Interviewer: The target is a four-helix bundle protein from Lactobacillales, and the site is a mostly helical surface mixing hydrophobic and charged side chains. The binder is a nanobody, numbered sequentially along its chain.

Target: MPIYPSKRNWLGSYRSAFNDFKPRLANIRLRIDDLAHQVNINKENPSYRCEPLREILGNHKMTLTKSLNYFEALSRNATEEVKITEEYRECLEFIRGIQLYLERVGLLSRIVNQMIESK

Starting nanobody: EVQLVESGGRLVRTGGSLRLSCAASGYIFIIYNMGWFRQAPGKEREVVAAISGGSYYTWYADSVKGRFTISRDNAKNTVYLQMNSLKPEDTAVYYCARLPFWGFAGISASEVKYWGQGTQVTVSS

Structure prediction before any mutation:
């Protein structure tokens, strides 16, 4: 049986993870915004080299997936005492945000793959 | 050039239904979140619904939950708003919007750069 952390320990683990992952995820958001813009303006440009974007988007997917797995595990390890806290609500909202970015990366990756294949 | 063109607004009776459409062009439609906003006379423009690029995630303002449904057809580059059980307080100009990547739930109109021209919905008693 898993041993659930105390409320104090859960909150500490959540806050530490949030502070570590939030700036990295903010950077991924900005890079995805820039990549989407560049793809938009070059979608009909046969000289645009989109091949490196496959690896870049794959790396973003890996980071988002690792973050999602960690915060989902935190939410599963929450006692009822934790579930009434604001931090738990924040955790669930953060999970949703990561899920939205994973959808976005997947859609952008599909477009990049289509651009590579049409060459 | 990003273009968003709404249609479908008209006069309907209280309790009626209406579907709005928004035709999008000039960008890669499926990677952007889209939203519907409305502006009643003398009020601020407010978000009523949002949908993610893949349609897996939607959001609704509390005032329209259960009555309005946002959807999108990525093959036709079109966003829809199905409005049921309409009330006089739903009377407004409705605007289609392309949302910034960071914006989704409860996004402020001040954060949106790309708007349609709007379509008038009037709900009579």
């Amino acid at each position: 049986m898993p041993i659930y952390p105390s409320k104090r320990n859960w909150l500490g683990s959540y806050r530490s993870a949030f502070n570590d992952f939030k700036p990295r995820l903010a950077n991924i958001r900005l890079r995805i915004d820039d990549l989407a813009h560049q793809v938009n303006i070059n979608k009909e440009n046969p000289s645009y080299r989109c091949e490196p974007l496959r690896e870049i988007l794959g790396n973003h997917k890996m980071t988002l997936t690792k973050s999602l797995n960690y915060f989902e595990a935190l939410s599963r390890n929450a006692t009822e005492e934790v579930k009434i806290t604001e931090e738990y609500r924040e955790c669930l909202e953060f999970i949703r945000g990561i899920q939205l970015y994973l959808e976005r990366v997947g859609l952008l990756s599909r477009i990049v793959n289509q651009m590579i294949e049409s060459k | 050039e990003v273009q968003l063109v709404e249609s479908g607004g008209r006069l309907v009776r209280t309790g009626g239904s209406l579907r709005l459409s928004c035709a999008a062009s000039g960008y890669i439609f499926i990677i952007y979140n889209m939203g519907w906003f409305r502006q009643a006379p003398g009020k601020e423009r407010e978000v009523v619904a949002a949908i993610s690029g893949g349609s897996y995630y939607t959001w609704y303002a509390d005032s329209v939950k259960g009555r309005f449904t946002i959807s999108r057809d990525n093959a036709k580059n079109t966003v829809y708003l199905q409005m049921n059980s309409l009330k006089p307080e739903d009377t407004a100009v409705y605007y289609c919007a392309r949302l910034p990547f960071w914006g989704f739930a409860g996004i402020s109109a001040s954060e949106v750069k790309y708007w349609g021209q709007g379509t008038q919905v009037t709900v009579s008693s």

Designer: Every structure and outcome here is computed, with nothing measured in an assay. Each round alters the parent, meaning the best nanobody so far.

Interviewer: Take arginine in place of Tyr56 with phenylalanine in place of Tyr57, both in CDR2. Stronger binder, weaker binder, or no change?

Designer: Stronger, as predicted, and both carry forward. Position 56 trades packing against target Glu103 for a backbone hydrogen bond to it, while Phe57 still covers target Arg96, Gln99 and Leu100. Neither change can take the credit alone.

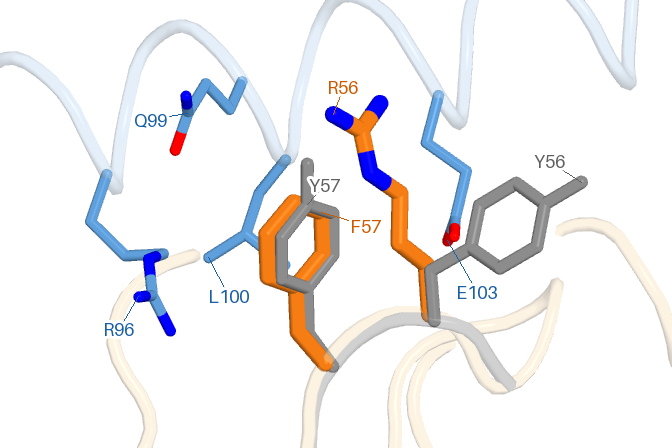
Arginine in place of Tyr56 and phenylalanine in place of Tyr57, old side chains gray and new orange, with target Arg96, Gln99, Leu100 and Glu103 blue. Each close-up shows one of several predicted models, with close polar atoms joined by dashes; some don't hold up in repeat predictions, and the text doesn't count them.

Interviewer: Is isoleucine in place of Tyr32, in CDR1, bad news for binding?

Designer: Yes, predicted binding is far worse. Tyr32 only grazes target Ala36 and His37, and the variant cannot be placed reliably, so contacts leave the drop unexplained.

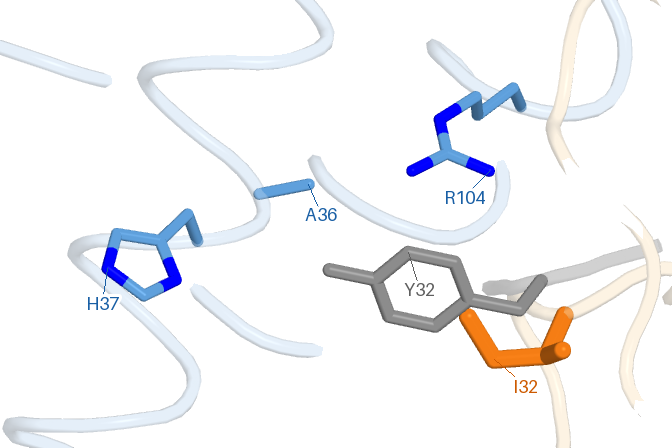
Isoleucine in place of Tyr32, with target Ala36, His37 and Arg104.

Interviewer: Would tyrosine in place of Ser52, in CDR2, be worth keeping?

Designer: No, modelled binding declines sharply. Serine hydrogen-bonds to target Glu103, whereas the variant has no dependable pose. The ring may simply be too large.

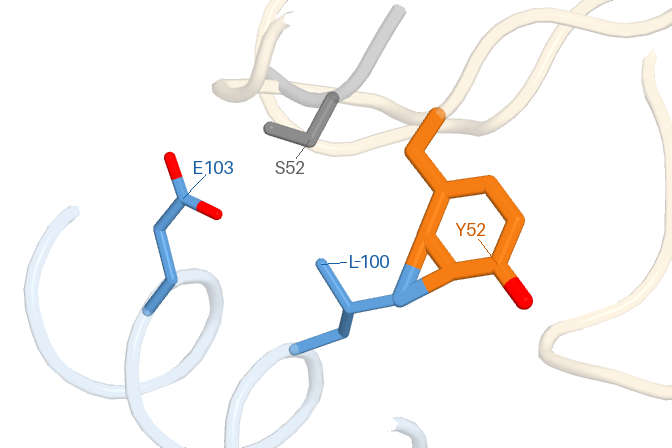
Tyrosine in place of Ser52, with target Leu100 and Glu103.

Interviewer: Sort histidine in place of Arg56: stronger, weaker, or no change?

Designer: Essentially no predicted change, so arginine stays. Histidine keeps the backbone bond to target Glu103 and adds a side-chain hydrogen bond, to no evident benefit.

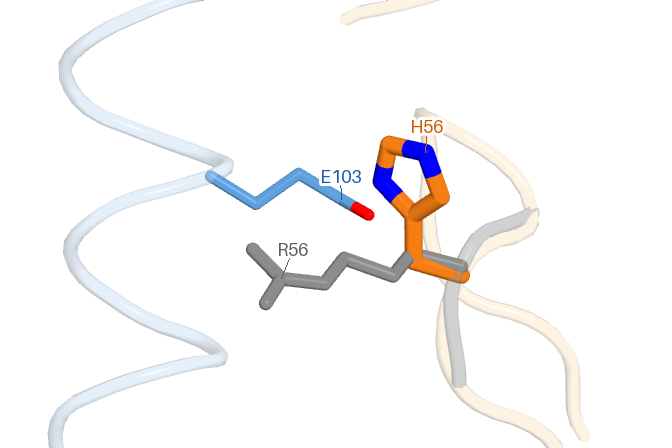
Histidine in place of Arg56, with target Glu103.

Interviewer: Is leucine in place of Ile31, in CDR1, bad news?

Designer: No, the prediction is good news, and leucine joins the parent. Its packing shifts from target Ala36, Leu107 and Leu108 to Leu108 and Ile111, while binder Tyr32 gains a hydrogen bond to target Asn40. Branching farther from the backbone may seat the loop better.

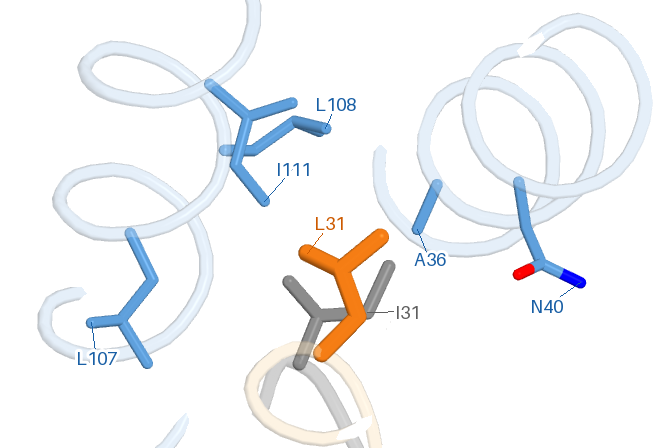
Leucine in place of Ile31, with target Ala36, Leu107, Leu108 and Ile111.

Interviewer: Would glycine in place of Ser55, in CDR2, be worth adopting?

Designer: Yes, computed binding improves, so it carries forward. Either residue merely brushes target Glu103, but binder Ile30 now rests against target Ile111. Glycine's backbone freedom may help indirectly.

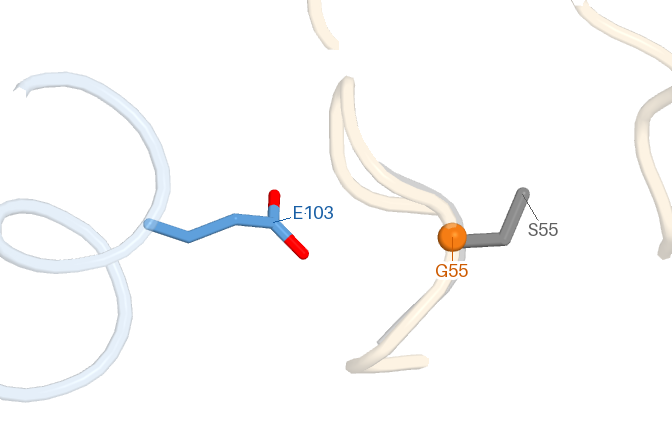
Glycine in place of Ser55, with target Glu103.

Interviewer: Next door, which bin takes serine in place of Gly54: stronger, weaker, or unchanged?

Designer: Much weaker, by prediction. Serine keeps the backbone bond to target Glu103 and adds side-chain bonding and packing there. However, binder Ile30 loses target Ile111, and binder Tyr32 loses target Asn40. A local gain seems to unseat CDR1.

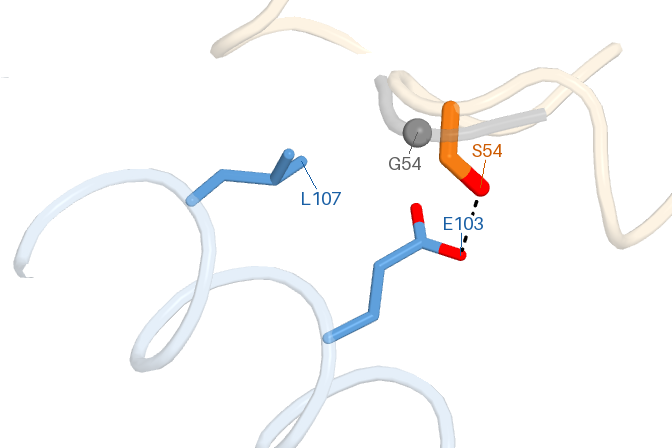
Serine in place of Gly54, with target Glu103 and Leu107.

Interviewer: Does phenylalanine in place of Asn33, in CDR1, spell bad news?

Designer: No, predicted binding improves, making this the parent. Asparagine hardly reaches target Arg104, whereas the ring lies against target Leu100, Tyr101 and Arg104, plausibly burying their nonpolar surfaces. The backbones of binder Leu31 and Pro100 also gain hydrogen bonds to that arginine.

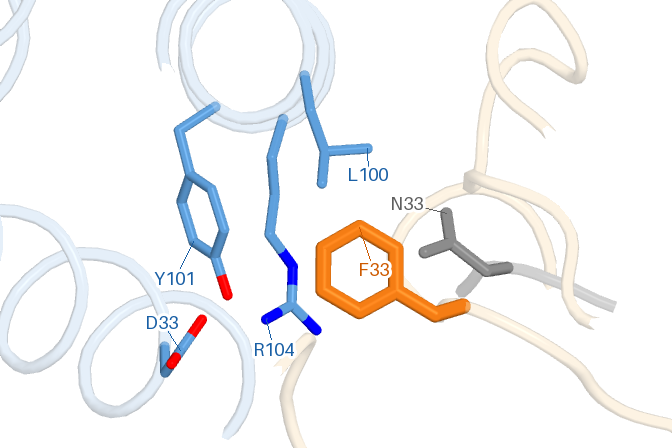
Phenylalanine in place of Asn33, with target Leu100, Tyr101 and Arg104.

Interviewer: In CDR3, would tyrosine in place of Phe101 with lysine in place of Trp102 be worth keeping?

Designer: No, expected binding declines. Position 101 loosens its contact with target Asp33. Tryptophan packs against target Leu100 and Tyr101, with backbone bonds to target Arg29 and Tyr101, while lysine finds no lasting partner. This round cannot separate the two effects.

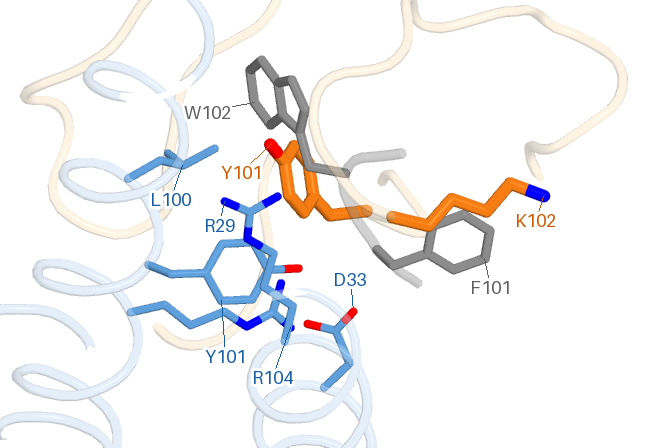
Tyrosine in place of Phe101 and lysine in place of Trp102, with target Arg29, Asp33, Leu100 and Tyr101.

Interviewer: And phenylalanine in place of Trp102, alone: stronger, weaker, or no change?

Designer: Weaker, in the model. Of tryptophan's contacts, only packing against target Tyr101 survives, suggesting that a smaller aromatic ring cannot span this patch.

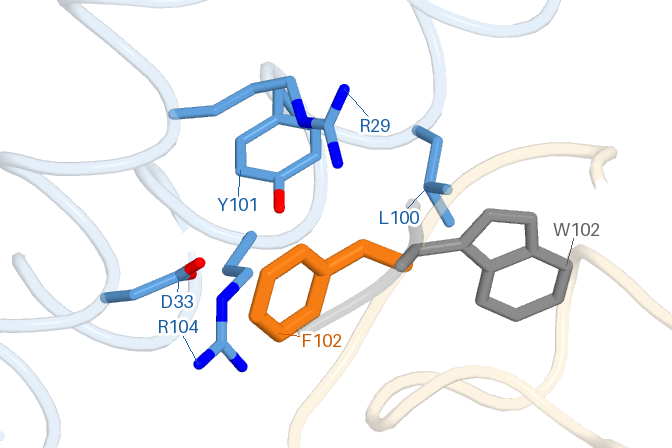
Phenylalanine in place of Trp102, with target Arg29, Leu100 and Tyr101.

Interviewer: Is tyrosine in place of Phe33 bad news?

Designer: Yes, predicted binding falls. The ring still meets target Leu100 and Arg104 but loses target Tyr101, and binder Trp102 loses its backbone bond to that residue. The added hydroxyl probably fits poorly here.

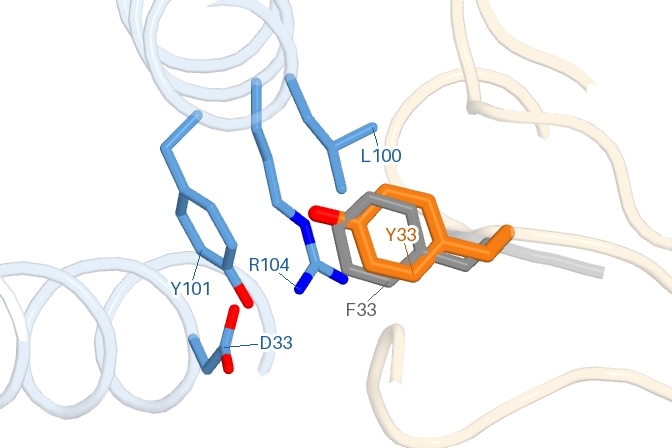
Tyrosine in place of Phe33, with target Leu100, Tyr101 and Arg104.

Interviewer: Would histidine in place of Ile28, in CDR1, earn its place?

Designer: No, computed binding declines steeply. Histidine retains the backbone bond to target Asn40 and the packing against target Lys43 and Ile111, even adding packing against Val39 and Asn40. These contacts do not explain the loss.

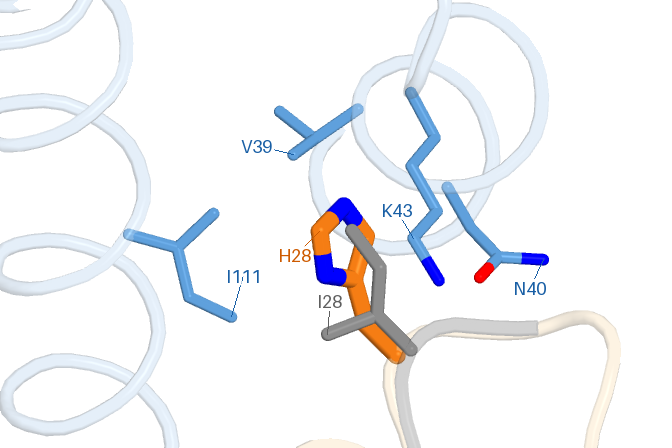
Histidine in place of Ile28, with target Val39, Asn40, Lys43 and Ile111.

Interviewer: Sort alanine in place of Gly53, in CDR2: stronger, weaker, or unchanged?

Designer: About unchanged in the prediction, so the parent stands. The backbone bond to target Glu103 persists, and the methyl group appears tolerated.

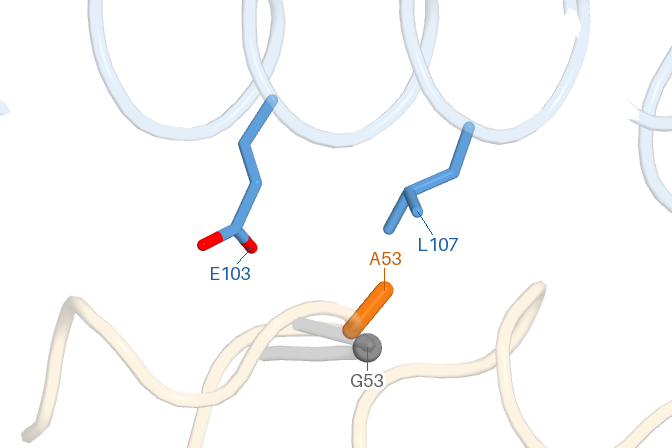
Alanine in place of Gly53, with target Glu103 and Leu107.

Interviewer: Is tyrosine in place of Phe57, together with arginine in place of Trp102, bad news?

Designer: Yes, very bad news for predicted binding. Position 57 keeps the same partners, but arginine holds none of tryptophan's. That points toward position 102, although this round does not isolate it.

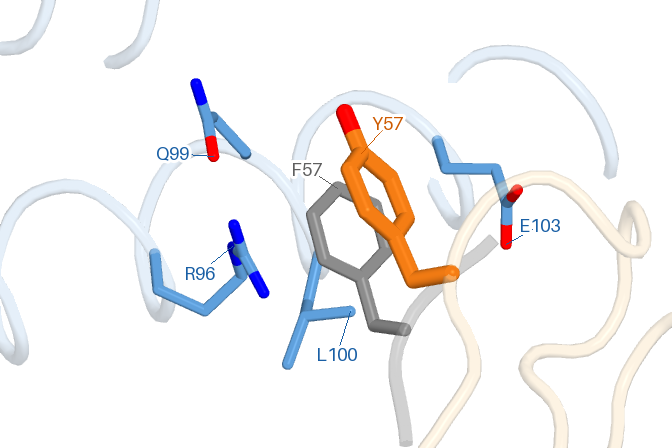
Tyrosine in place of Phe57, with target Arg96, Gln99, Leu100 and Glu103.

Interviewer: Would aspartate in place of Gly26, in CDR1, with histidine in place of Gly55 be worth keeping?

Designer: No, modelled binding is far worse, with no trustworthy pose. The glycines only skim target Lys43 and Glu103, respectively. Either replacement might distort its loop, but the contacts cannot tell us.

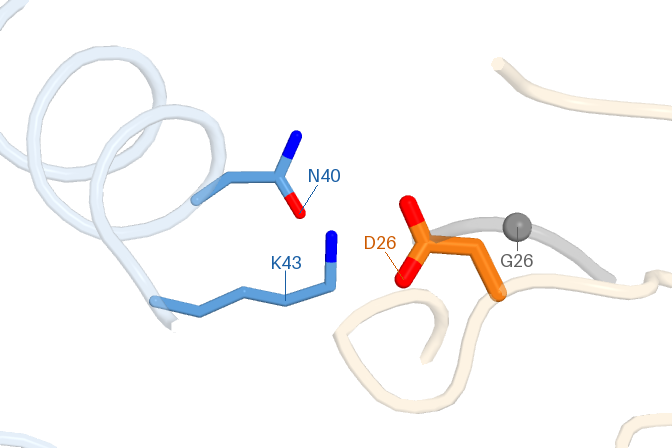
Aspartate in place of Gly26, overlaid on the parent's pose, with target Asn40 and Lys43.

Interviewer: Where does arginine in place of Phe33 fall: stronger, weaker, or no change?

Designer: Much weaker, as computed. The ring's packing gives way to a positive charge near target Arg104, which probably repels it. Binder Pro100 also loses its backbone bond to that residue.

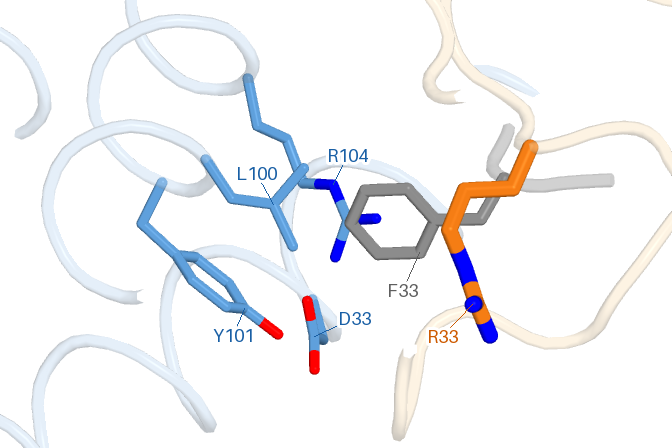
Arginine in place of Phe33, with target Leu100, Tyr101 and Arg104.

Interviewer: Which design ranks best overall?

Designer: The one carrying Leu31, Phe33, Gly55, Arg56 and Phe57, which is predicted to bind far better than the start.

Its sequence: EVQLVESGGRLVRTGGSLRLSCAASGYIFILYFMGWFRQAPGKEREVVAAISGGGRFTWYADSVKGRFTISRDNAKNTVYLQMNSLKPEDTAVYYCARLPFWGFAGISASEVKYWGQGTQVTVSS

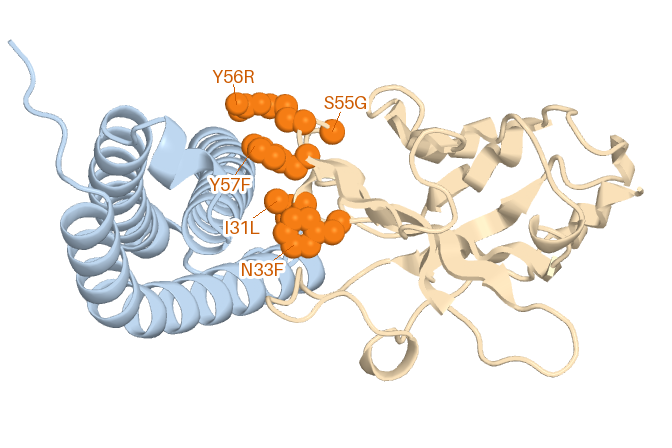
The whole final complex, target pale blue and binder pale orange, with side chains that differ from the start as orange spheres.

Interviewer: What does this target want from a binder?

Designer: In CDR1, the predictions favor aliphatic side chains, Ile28, Ile30 and Leu31, around target Ile111. Beside them, binder Tyr32 hydrogen-bonds to target His37 and Asn40, and binder Phe33 sets a plain aromatic ring against target Leu100, Tyr101 and Arg104.

In CDR2, they favor small residues at positions 52 to 55, with Ser52 and the loop's backbone bonding to target Glu103, followed by an aromatic ring at 57. In CDR3, they favor the broad ring of Trp102 against target Leu100 and Tyr101.

They argue against bulk at binder position 52, even serine at 54, histidine at 28, isoleucine at 32, a hydroxyl or positive charge at 33, and a smaller ring at 102. Positive charge at 102 also looks unfavorable, though it appears only in paired changes. Extra contacts alone do not ensure better predicted binding, so judge each change across the whole interface.